# Fitting an antibody to a Streptomyces Greek key protein

This site asks a binder to cover aromatic and proline rings while also accommodating the charged side chains and exposed backbone around them. Burying a ring is usually favorable, but a polar group that loses its water needs a new partner. The target is a beta/gamma crystallin 'Greek key' domain-containing protein from Streptomyces, and the binder is an antibody Fv.

Target sequence: MRIRRTLRTAITSTVMTGVFVLGTGVASASSFLSWEGPQNTGRAKEVFACGCNNIDPNFRAAYRFKHTGQDATMYNQDNCQGQSHFTFHGSQESRDPFGWRSVFFHC

Starting design: VH: QVQLQESGPGLVKPSQTLSLTCSFSGFSLSTSPYGVGWIRQPSGKGLEWLAYISAQGKKNYNPSLKSRLTISKDTSKNQVSLKITSVTAADTAVYFCARSQGYLINYWGQGTLVTVSS VL: DIQMTQSTSSLSASVGDRVTITCRASQRIDDYLAWYQQKPGKAVKLLIYYASGLQSGVPSRFSGSGSGTDYTLTISSLQQEDFATYFCQQFYDDPLTFGQGTKLEIK

All structures here are computed, and every outcome is an assessment of a modelled interface rather than a measurement. Binder residues are marked HC for the heavy chain or LC for the light chain, and unmarked residues belong to the target. Numbering runs sequentially along each chain and follows no antibody scheme. Each round modifies the incumbent, the best design so far.

## Round 1: HC Pro33

Leucine goes in place of HC Pro33, a CDR-H1 residue nestled against Phe86, Phe88 and Trp100. The variant is predicted to bind worse and is dropped. Leucine keeps those neighbors and also reaches Tyr63, so contact alone is not enough. Proline's compact, rigid ring may suit this cluster better.

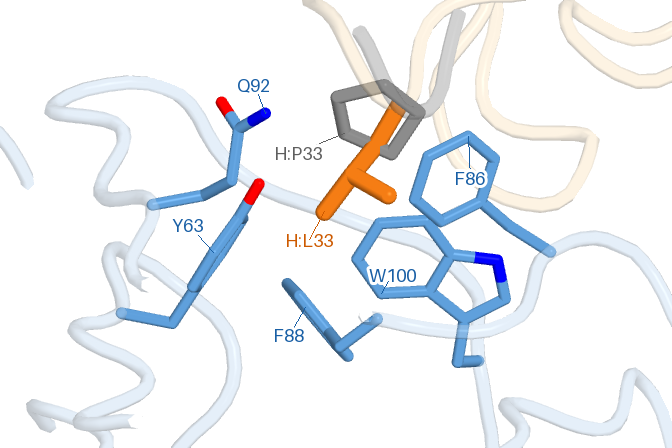
Leucine (orange) in place of HC Pro33 (gray), with target Tyr63, Phe86, Phe88 and Trp100 in blue. Throughout, dashed lines are the polar contacts of just the one model drawn; the text goes by what most predictions agree on, which may be fewer bonds.

## Round 2: HC Ser32 and Leu104

This round puts glutamine in place of HC Ser32, which grazes Phe86 and Gln92, and histidine in place of HC Leu104, which rests on Pro97 and Phe98. The pair is predicted to impair binding and is set aside. Both new residues keep the old contacts. Polar histidine may match the nonpolar patch poorly, though neither change is isolated.

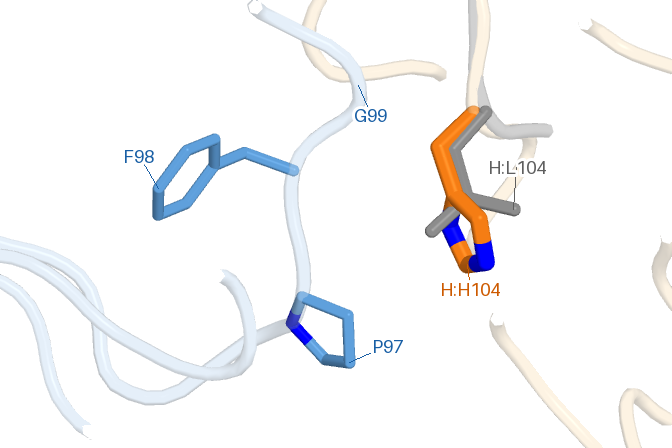
Histidine in place of HC Leu104, with target Pro97 and Phe98.

## Round 3: HC Tyr34 and Gln56

The changes are lysine in place of HC Tyr34, which brushes Ser94, and methionine in place of HC Gln56, which lies against Phe86 and hydrogen-bonds to the Thr87 backbone. The incumbent stays, as this design is predicted to bind worse. Lysine finds no steady partner, and methionine keeps Phe86 but loses the bond. That loss is a plausible cost, although lysine could also be responsible.

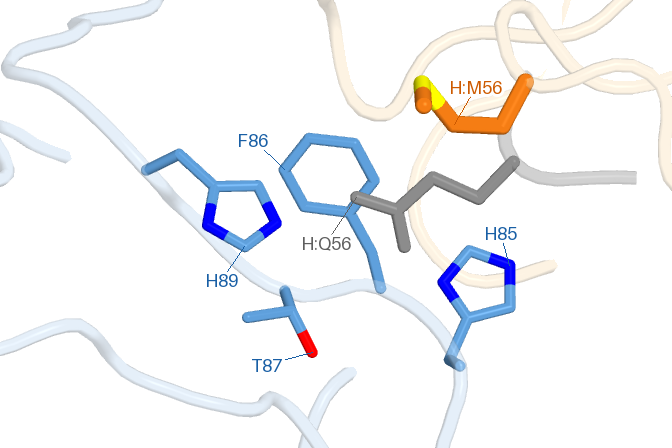
Methionine in place of HC Gln56, with target Phe86 and Thr87.

## Round 4: HC Pro33 and LC Tyr50

Glutamate in place of HC Pro33, at the aromatic cluster, accompanies asparagine in place of LC Tyr50, which leans on and hydrogen-bonds to Arg60. Together they are predicted to impair binding, and neither is kept. Asparagine preserves the Arg60 contacts. Glutamate bonds to Tyr63 and Gln92 but leaves Phe88, while HC Thr31 and HC Gln101 lose hydrogen bonds. A charge among these rings may cost more than its bonds repay.

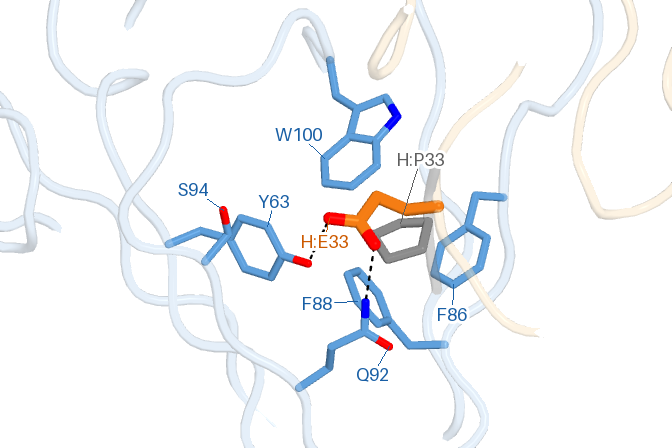
Glutamate in place of HC Pro33, with target Tyr63, Phe86, Gln92 and Trp100.

## Round 5: LC Tyr49

Aspartate goes in place of LC Tyr49, a framework residue covering Ala61 and Pro97. The result is predicted to bind far worse and is discarded. Aspartate forms a salt bridge with Arg60, but the nonpolar packing disappears, as does the bond from LC Tyr50 to Arg60. The ion pair apparently cannot make up for those losses.

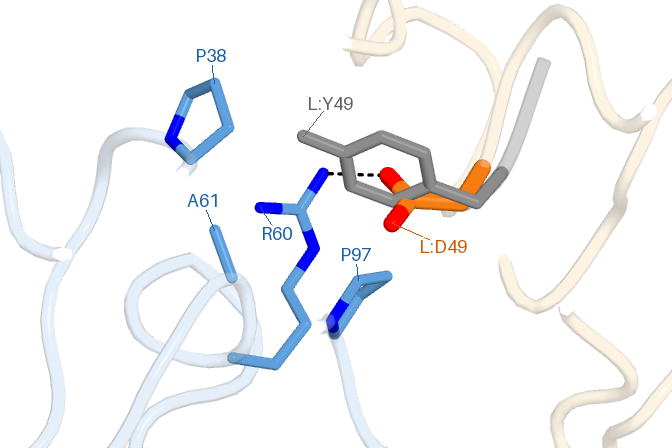
Aspartate in place of LC Tyr49, with target Arg60, Ala61 and Pro97.

## Round 6: HC Ser54

This round tries asparagine in place of HC Ser54, a CDR-H2 residue with no consistent target contact. It is predicted to improve binding and joins the incumbent. Asparagine hydrogen-bonds to the His85 backbone, probably because its longer side chain spans a gap that serine cannot.

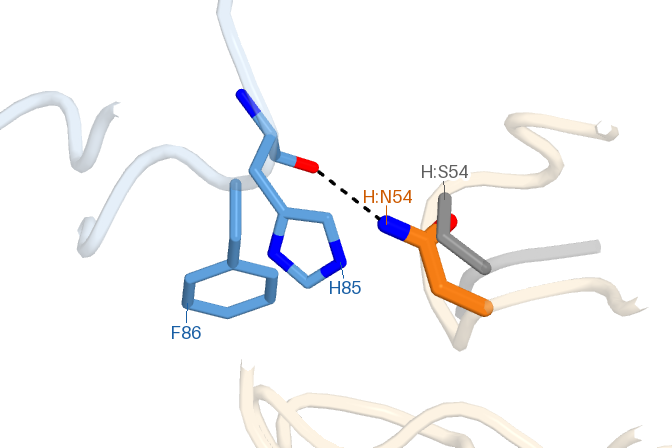
Asparagine in place of HC Ser54, with target His85 and Phe86.

## Round 7: HC Pro33

Tryptophan goes in place of HC Pro33, the neighbor of Phe86, Phe88 and Trp100. Predicted to bind far worse, the variant is rejected. The indole meets Phe86, Phe88 and Gln92 but misses Trp100, and the HC Thr31 backbone loses its bond to Gln92. Alongside the earlier substitutions, this suggests little room for anything larger than proline.

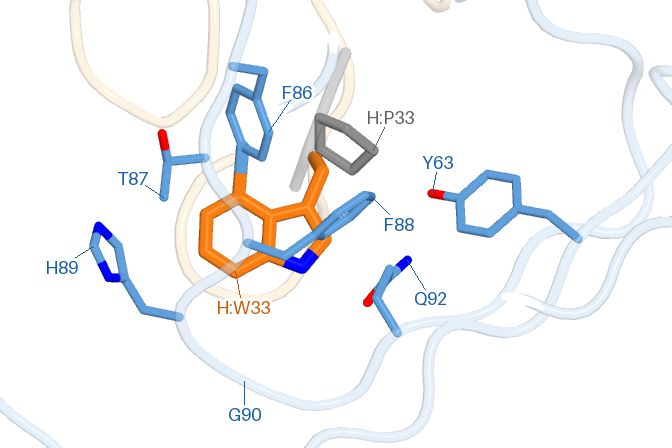
Tryptophan in place of HC Pro33, with target Phe86, Phe88 and Gln92.

## Round 8: LC Ser56

The change is glycine in place of LC Ser56, which sits against Pro38 and Gln39. Predicted binding is about the same, so serine stays. Glycine only skims those residues, suggesting that this contact contributes little.

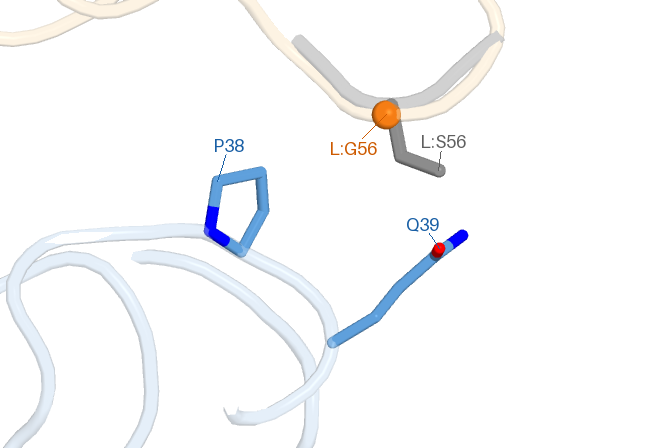
Glycine in place of LC Ser56, with target Pro38 and Gln39.

## Round 9: LC Tyr32 and Tyr92

Phenylalanine goes in place of LC Tyr32, which contacts and hydrogen-bonds to target Arg60 and Arg101. With it comes histidine in place of LC Tyr92, which holds Arg101 through packing and its own backbone. The design is predicted to bind about as well, and the incumbent stands. Histidine keeps those interactions, while phenylalanine retains only Arg101 packing. New bonds elsewhere, to Asn76 and Gln77, may offset the losses.

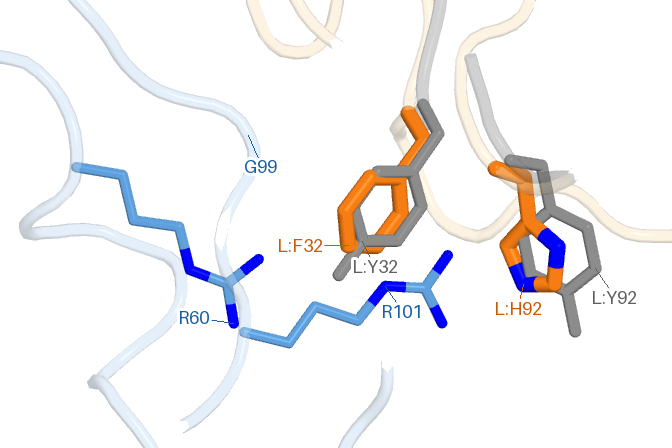
Phenylalanine in place of LC Tyr32 and histidine in place of LC Tyr92, with target Arg60 and Arg101.

## Round 10: HC Gly57 and Asn106

This round pairs aspartate in place of HC Gly57, which has no regular target partner, with threonine in place of HC Asn106, which lightly touches Asp96 and Pro97. The design is predicted to bind better, and both changes carry forward. Aspartate makes no lasting contact and threonine merely brushes Pro97, so the contacts do not explain the gain.

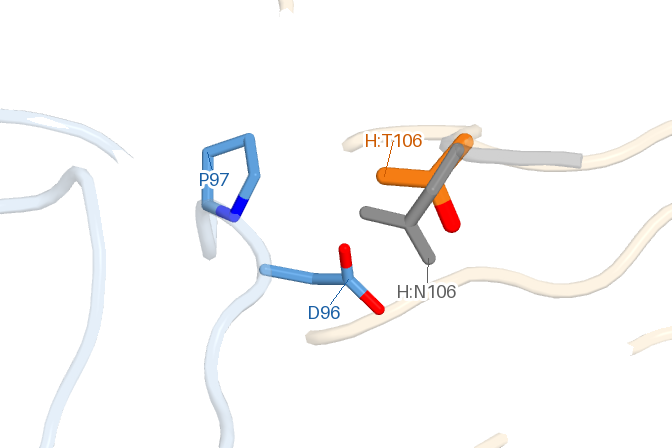
Threonine in place of HC Asn106, with target Asp96 and Pro97.

## Round 11: HC Tyr103

Asparagine goes in place of HC Tyr103, a CDR-H3 residue lying against Asn76. The change is predicted to improve binding and is adopted. The new residue still contacts Asn76 and now bonds to it through its own backbone. The LC Phe91 backbone also gains a bond to target Arg101, although LC Tyr92 loses its packing there. A smaller side chain may let these backbones settle closer to the target.

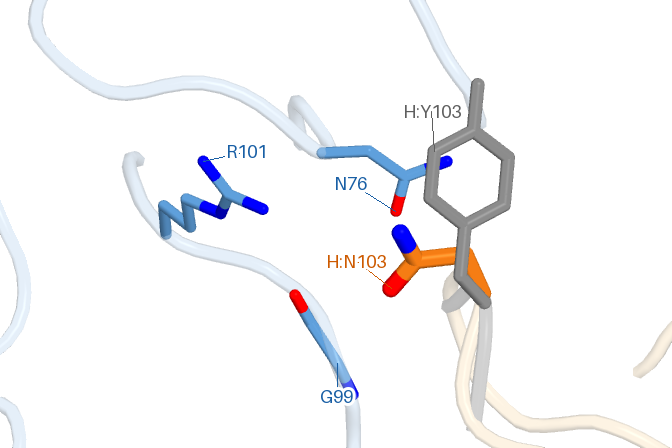
Asparagine in place of HC Tyr103, with target Asn76, Gly99 and Arg101.

## Round 12: HC Ser32

Here threonine stands in place of HC Ser32, at the fringe of Phe86 and Gln92. Predicted binding hardly moves, and serine is retained. Threonine makes the same faint contacts, so its extra methyl group seems to find nothing useful to cover.

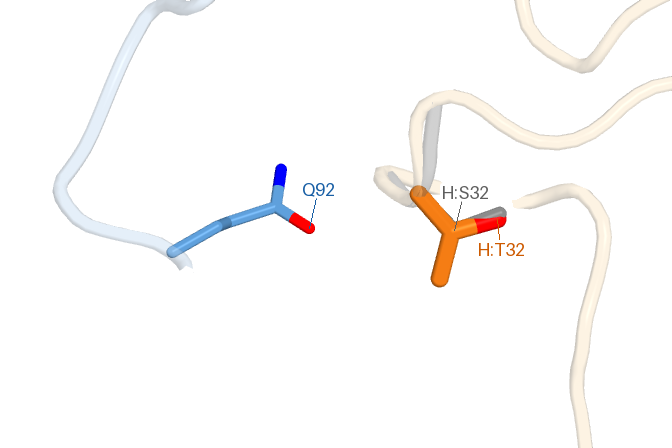
Threonine in place of HC Ser32, with target Gln92.

## Round 13: HC Gln56 and Asn103

Glutamate goes in place of HC Gln56, which contacts Phe86 and Thr87 and bonds to the latter's backbone. Tyrosine goes in place of HC Asn103, the partner of Asn76. This combination is predicted to bind worse and is dropped. Glutamate keeps the bond but loses Thr87 packing, and the backbone bonds gained in round 11 vanish. Undoing that round could explain the decline, leaving glutamate's effect uncertain.

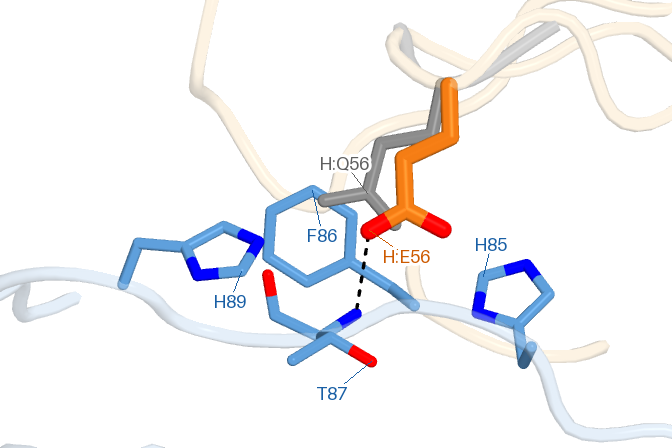
Glutamate in place of HC Gln56, with target Phe86 and Thr87.

## Round 14: LC Tyr49

This round puts leucine in place of LC Tyr49, over Ala61 and Pro97. Binding is predicted to hold steady, and the incumbent keeps tyrosine. Leucine gives up Ala61 but still covers Pro97. The contrast with aspartate suggests that nonpolar cover for Pro97 matters more than an aromatic ring.

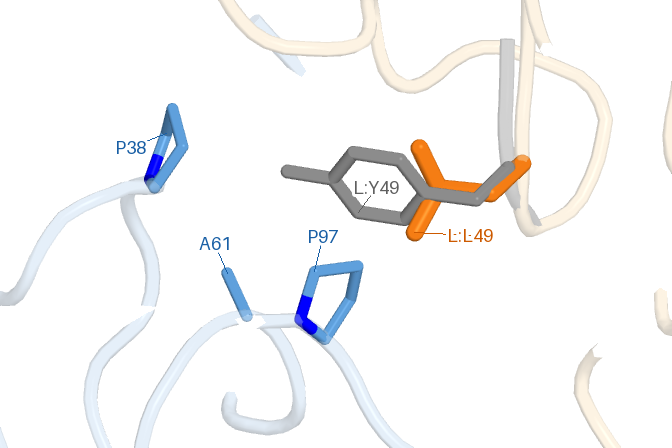
Leucine in place of LC Tyr49, with target Ala61 and Pro97.

## Round 15: HC Gly102

Lysine goes in place of HC Gly102, where CDR-H3 passes lightly over Asn76, His85, Gly99 and Trp100. It is predicted to impair binding severely and is not kept. Lysine presses against Asn76, His85 and Trp100, while HC Asn103 loses its hold on Asn76. The long, charged side chain probably crowds out its neighbor or disturbs a turn that needs glycine.

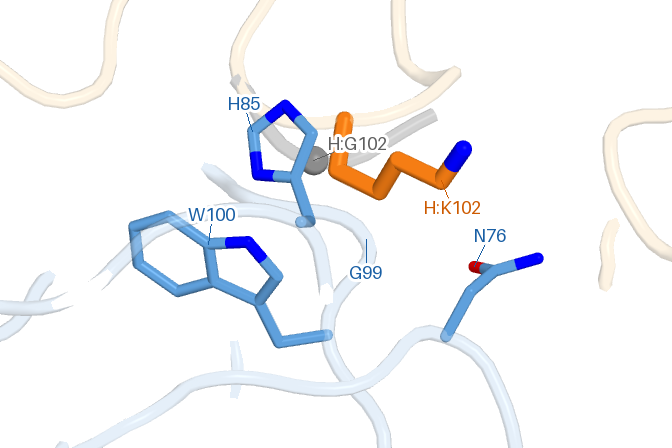
Lysine in place of HC Gly102, with target Asn76, His85 and Trp100.

## Round 16: HC Tyr52

The change is phenylalanine in place of HC Tyr52, which rests on His85. The two designs are predicted to bind similarly, so the incumbent remains. Without the hydroxyl, the ring has no stable target contact. Either touching His85 matters little here, or new packing elsewhere, on Tyr63, Pro57 and Gly99, compensates.

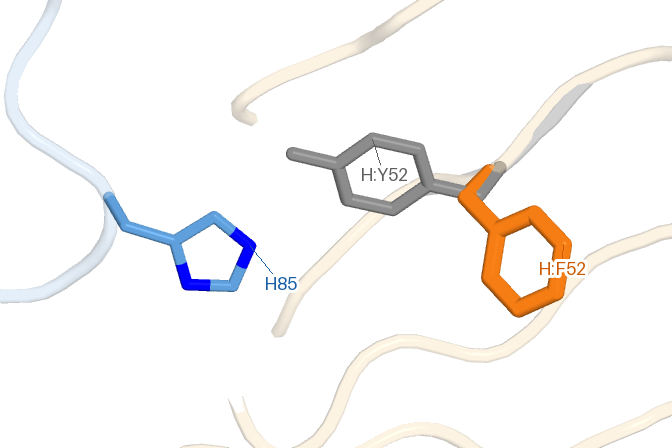
Phenylalanine in place of HC Tyr52, with target His85.

## Round 17: HC Ser32 and Gln101

Histidine in place of HC Ser32, which skims Phe86 and Gln92, comes with arginine in place of HC Gln101. That glutamine lies against Phe98 and Trp100 and hydrogen-bonds to Ser94 and the backbones of Asp96, Pro97 and Gly99. The variant is predicted to bind far worse and is discarded.

Histidine settles on Gln92. Arginine adds Tyr63 packing but loses the Asp96 and Pro97 bonds, while HC Tyr107 releases Asp96 and HC Lys58 loses its bond to the Ser84 backbone. Disruption of the glutamine's network is the likelier cause, though histidine may contribute.

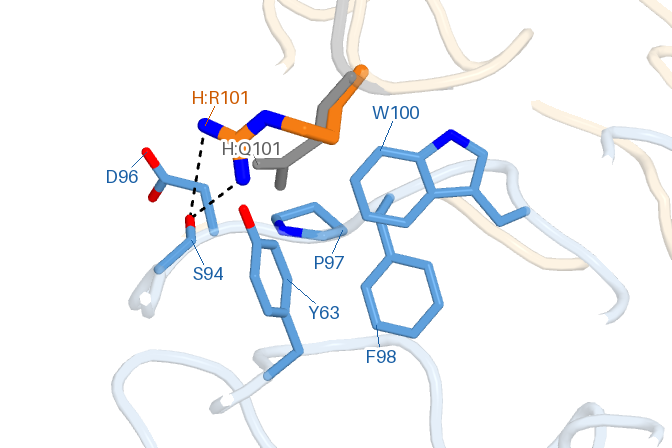
Arginine in place of HC Gln101, with target Ser94, Asp96, Pro97, Phe98 and Trp100.

## Round 18: HC Tyr107

Aspartate goes in place of HC Tyr107, which touches and hydrogen-bonds to Asp96. Predicted binding is essentially unchanged, and tyrosine stays. Aspartate has no persistent target contact, suggesting that this interaction is dispensable, perhaps because HC Arg99 already pairs with Asp96.

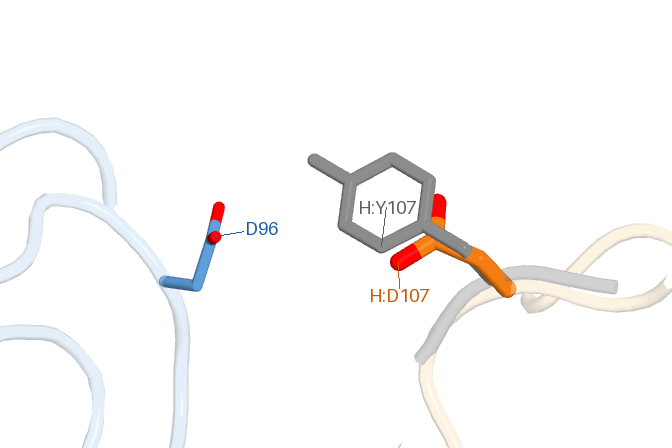
Aspartate in place of HC Tyr107, with target Asp96.

## What the target wants from a binder

The best design is the incumbent from round 11, predicted to bind far better than the start, with a confidently modelled interface. It carries asparagine in place of both HC Ser54 and HC Tyr103, aspartate in place of HC Gly57, and threonine in place of HC Asn106.

Final design: VH: QVQLQESGPGLVKPSQTLSLTCSFSGFSLSTSPYGVGWIRQPSGKGLEWLAYINAQDKKNYNPSLKSRLTISKDTSKNQVSLKITSVTAADTAVYFCARSQGNLITYWGQGTLVTVSS VL: DIQMTQSTSSLSASVGDRVTITCRASQRIDDYLAWYQQKPGKAVKLLIYYASGLQSGVPSRFSGSGSGTDYTLTISSLQQEDFATYFCQQFYDDPLTFGQGTKLEIK

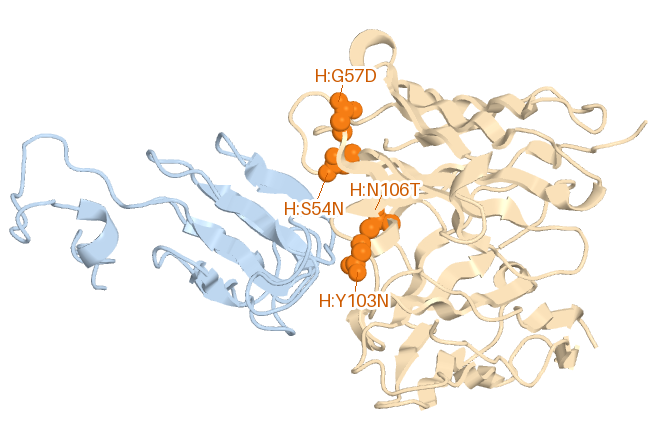
The final complex, with the target pale blue, the binder pale orange and side chains that differ from the start as orange spheres.

The predictions favor compact residues at the center and well-placed amides along the target's backbone. HC Pro33 fits against Phe86, Phe88 and Trp100, while HC Gly102 appears to leave room for HC Asn103 to engage Asn76. HC Gln101 ties into the stretch from Ser94 to Trp100, and HC Asn54, HC Gln56 and HC Lys58 bond to the backbone from Ser84 to Thr87. HC Asp57 and HC Thr106 are supported only as a pair.

Around Pro97, the models favor nonpolar cover from HC Leu104 and from tyrosine or leucine at LC position 49, with HC Arg99 forming a salt bridge to neighboring Asp96. LC Ser56, HC Ser32, HC Tyr52 and HC Tyr107 each tolerate a substitution, as do LC Tyr32 and LC Tyr92 together.

The predictions argue against bulk at HC positions 33 and 102, against aspartate at LC position 49 and, less certainly, against arginine at HC position 101. At this site, an added contact is a poor trade in the models when it displaces close packing or a backbone hydrogen bond at the center.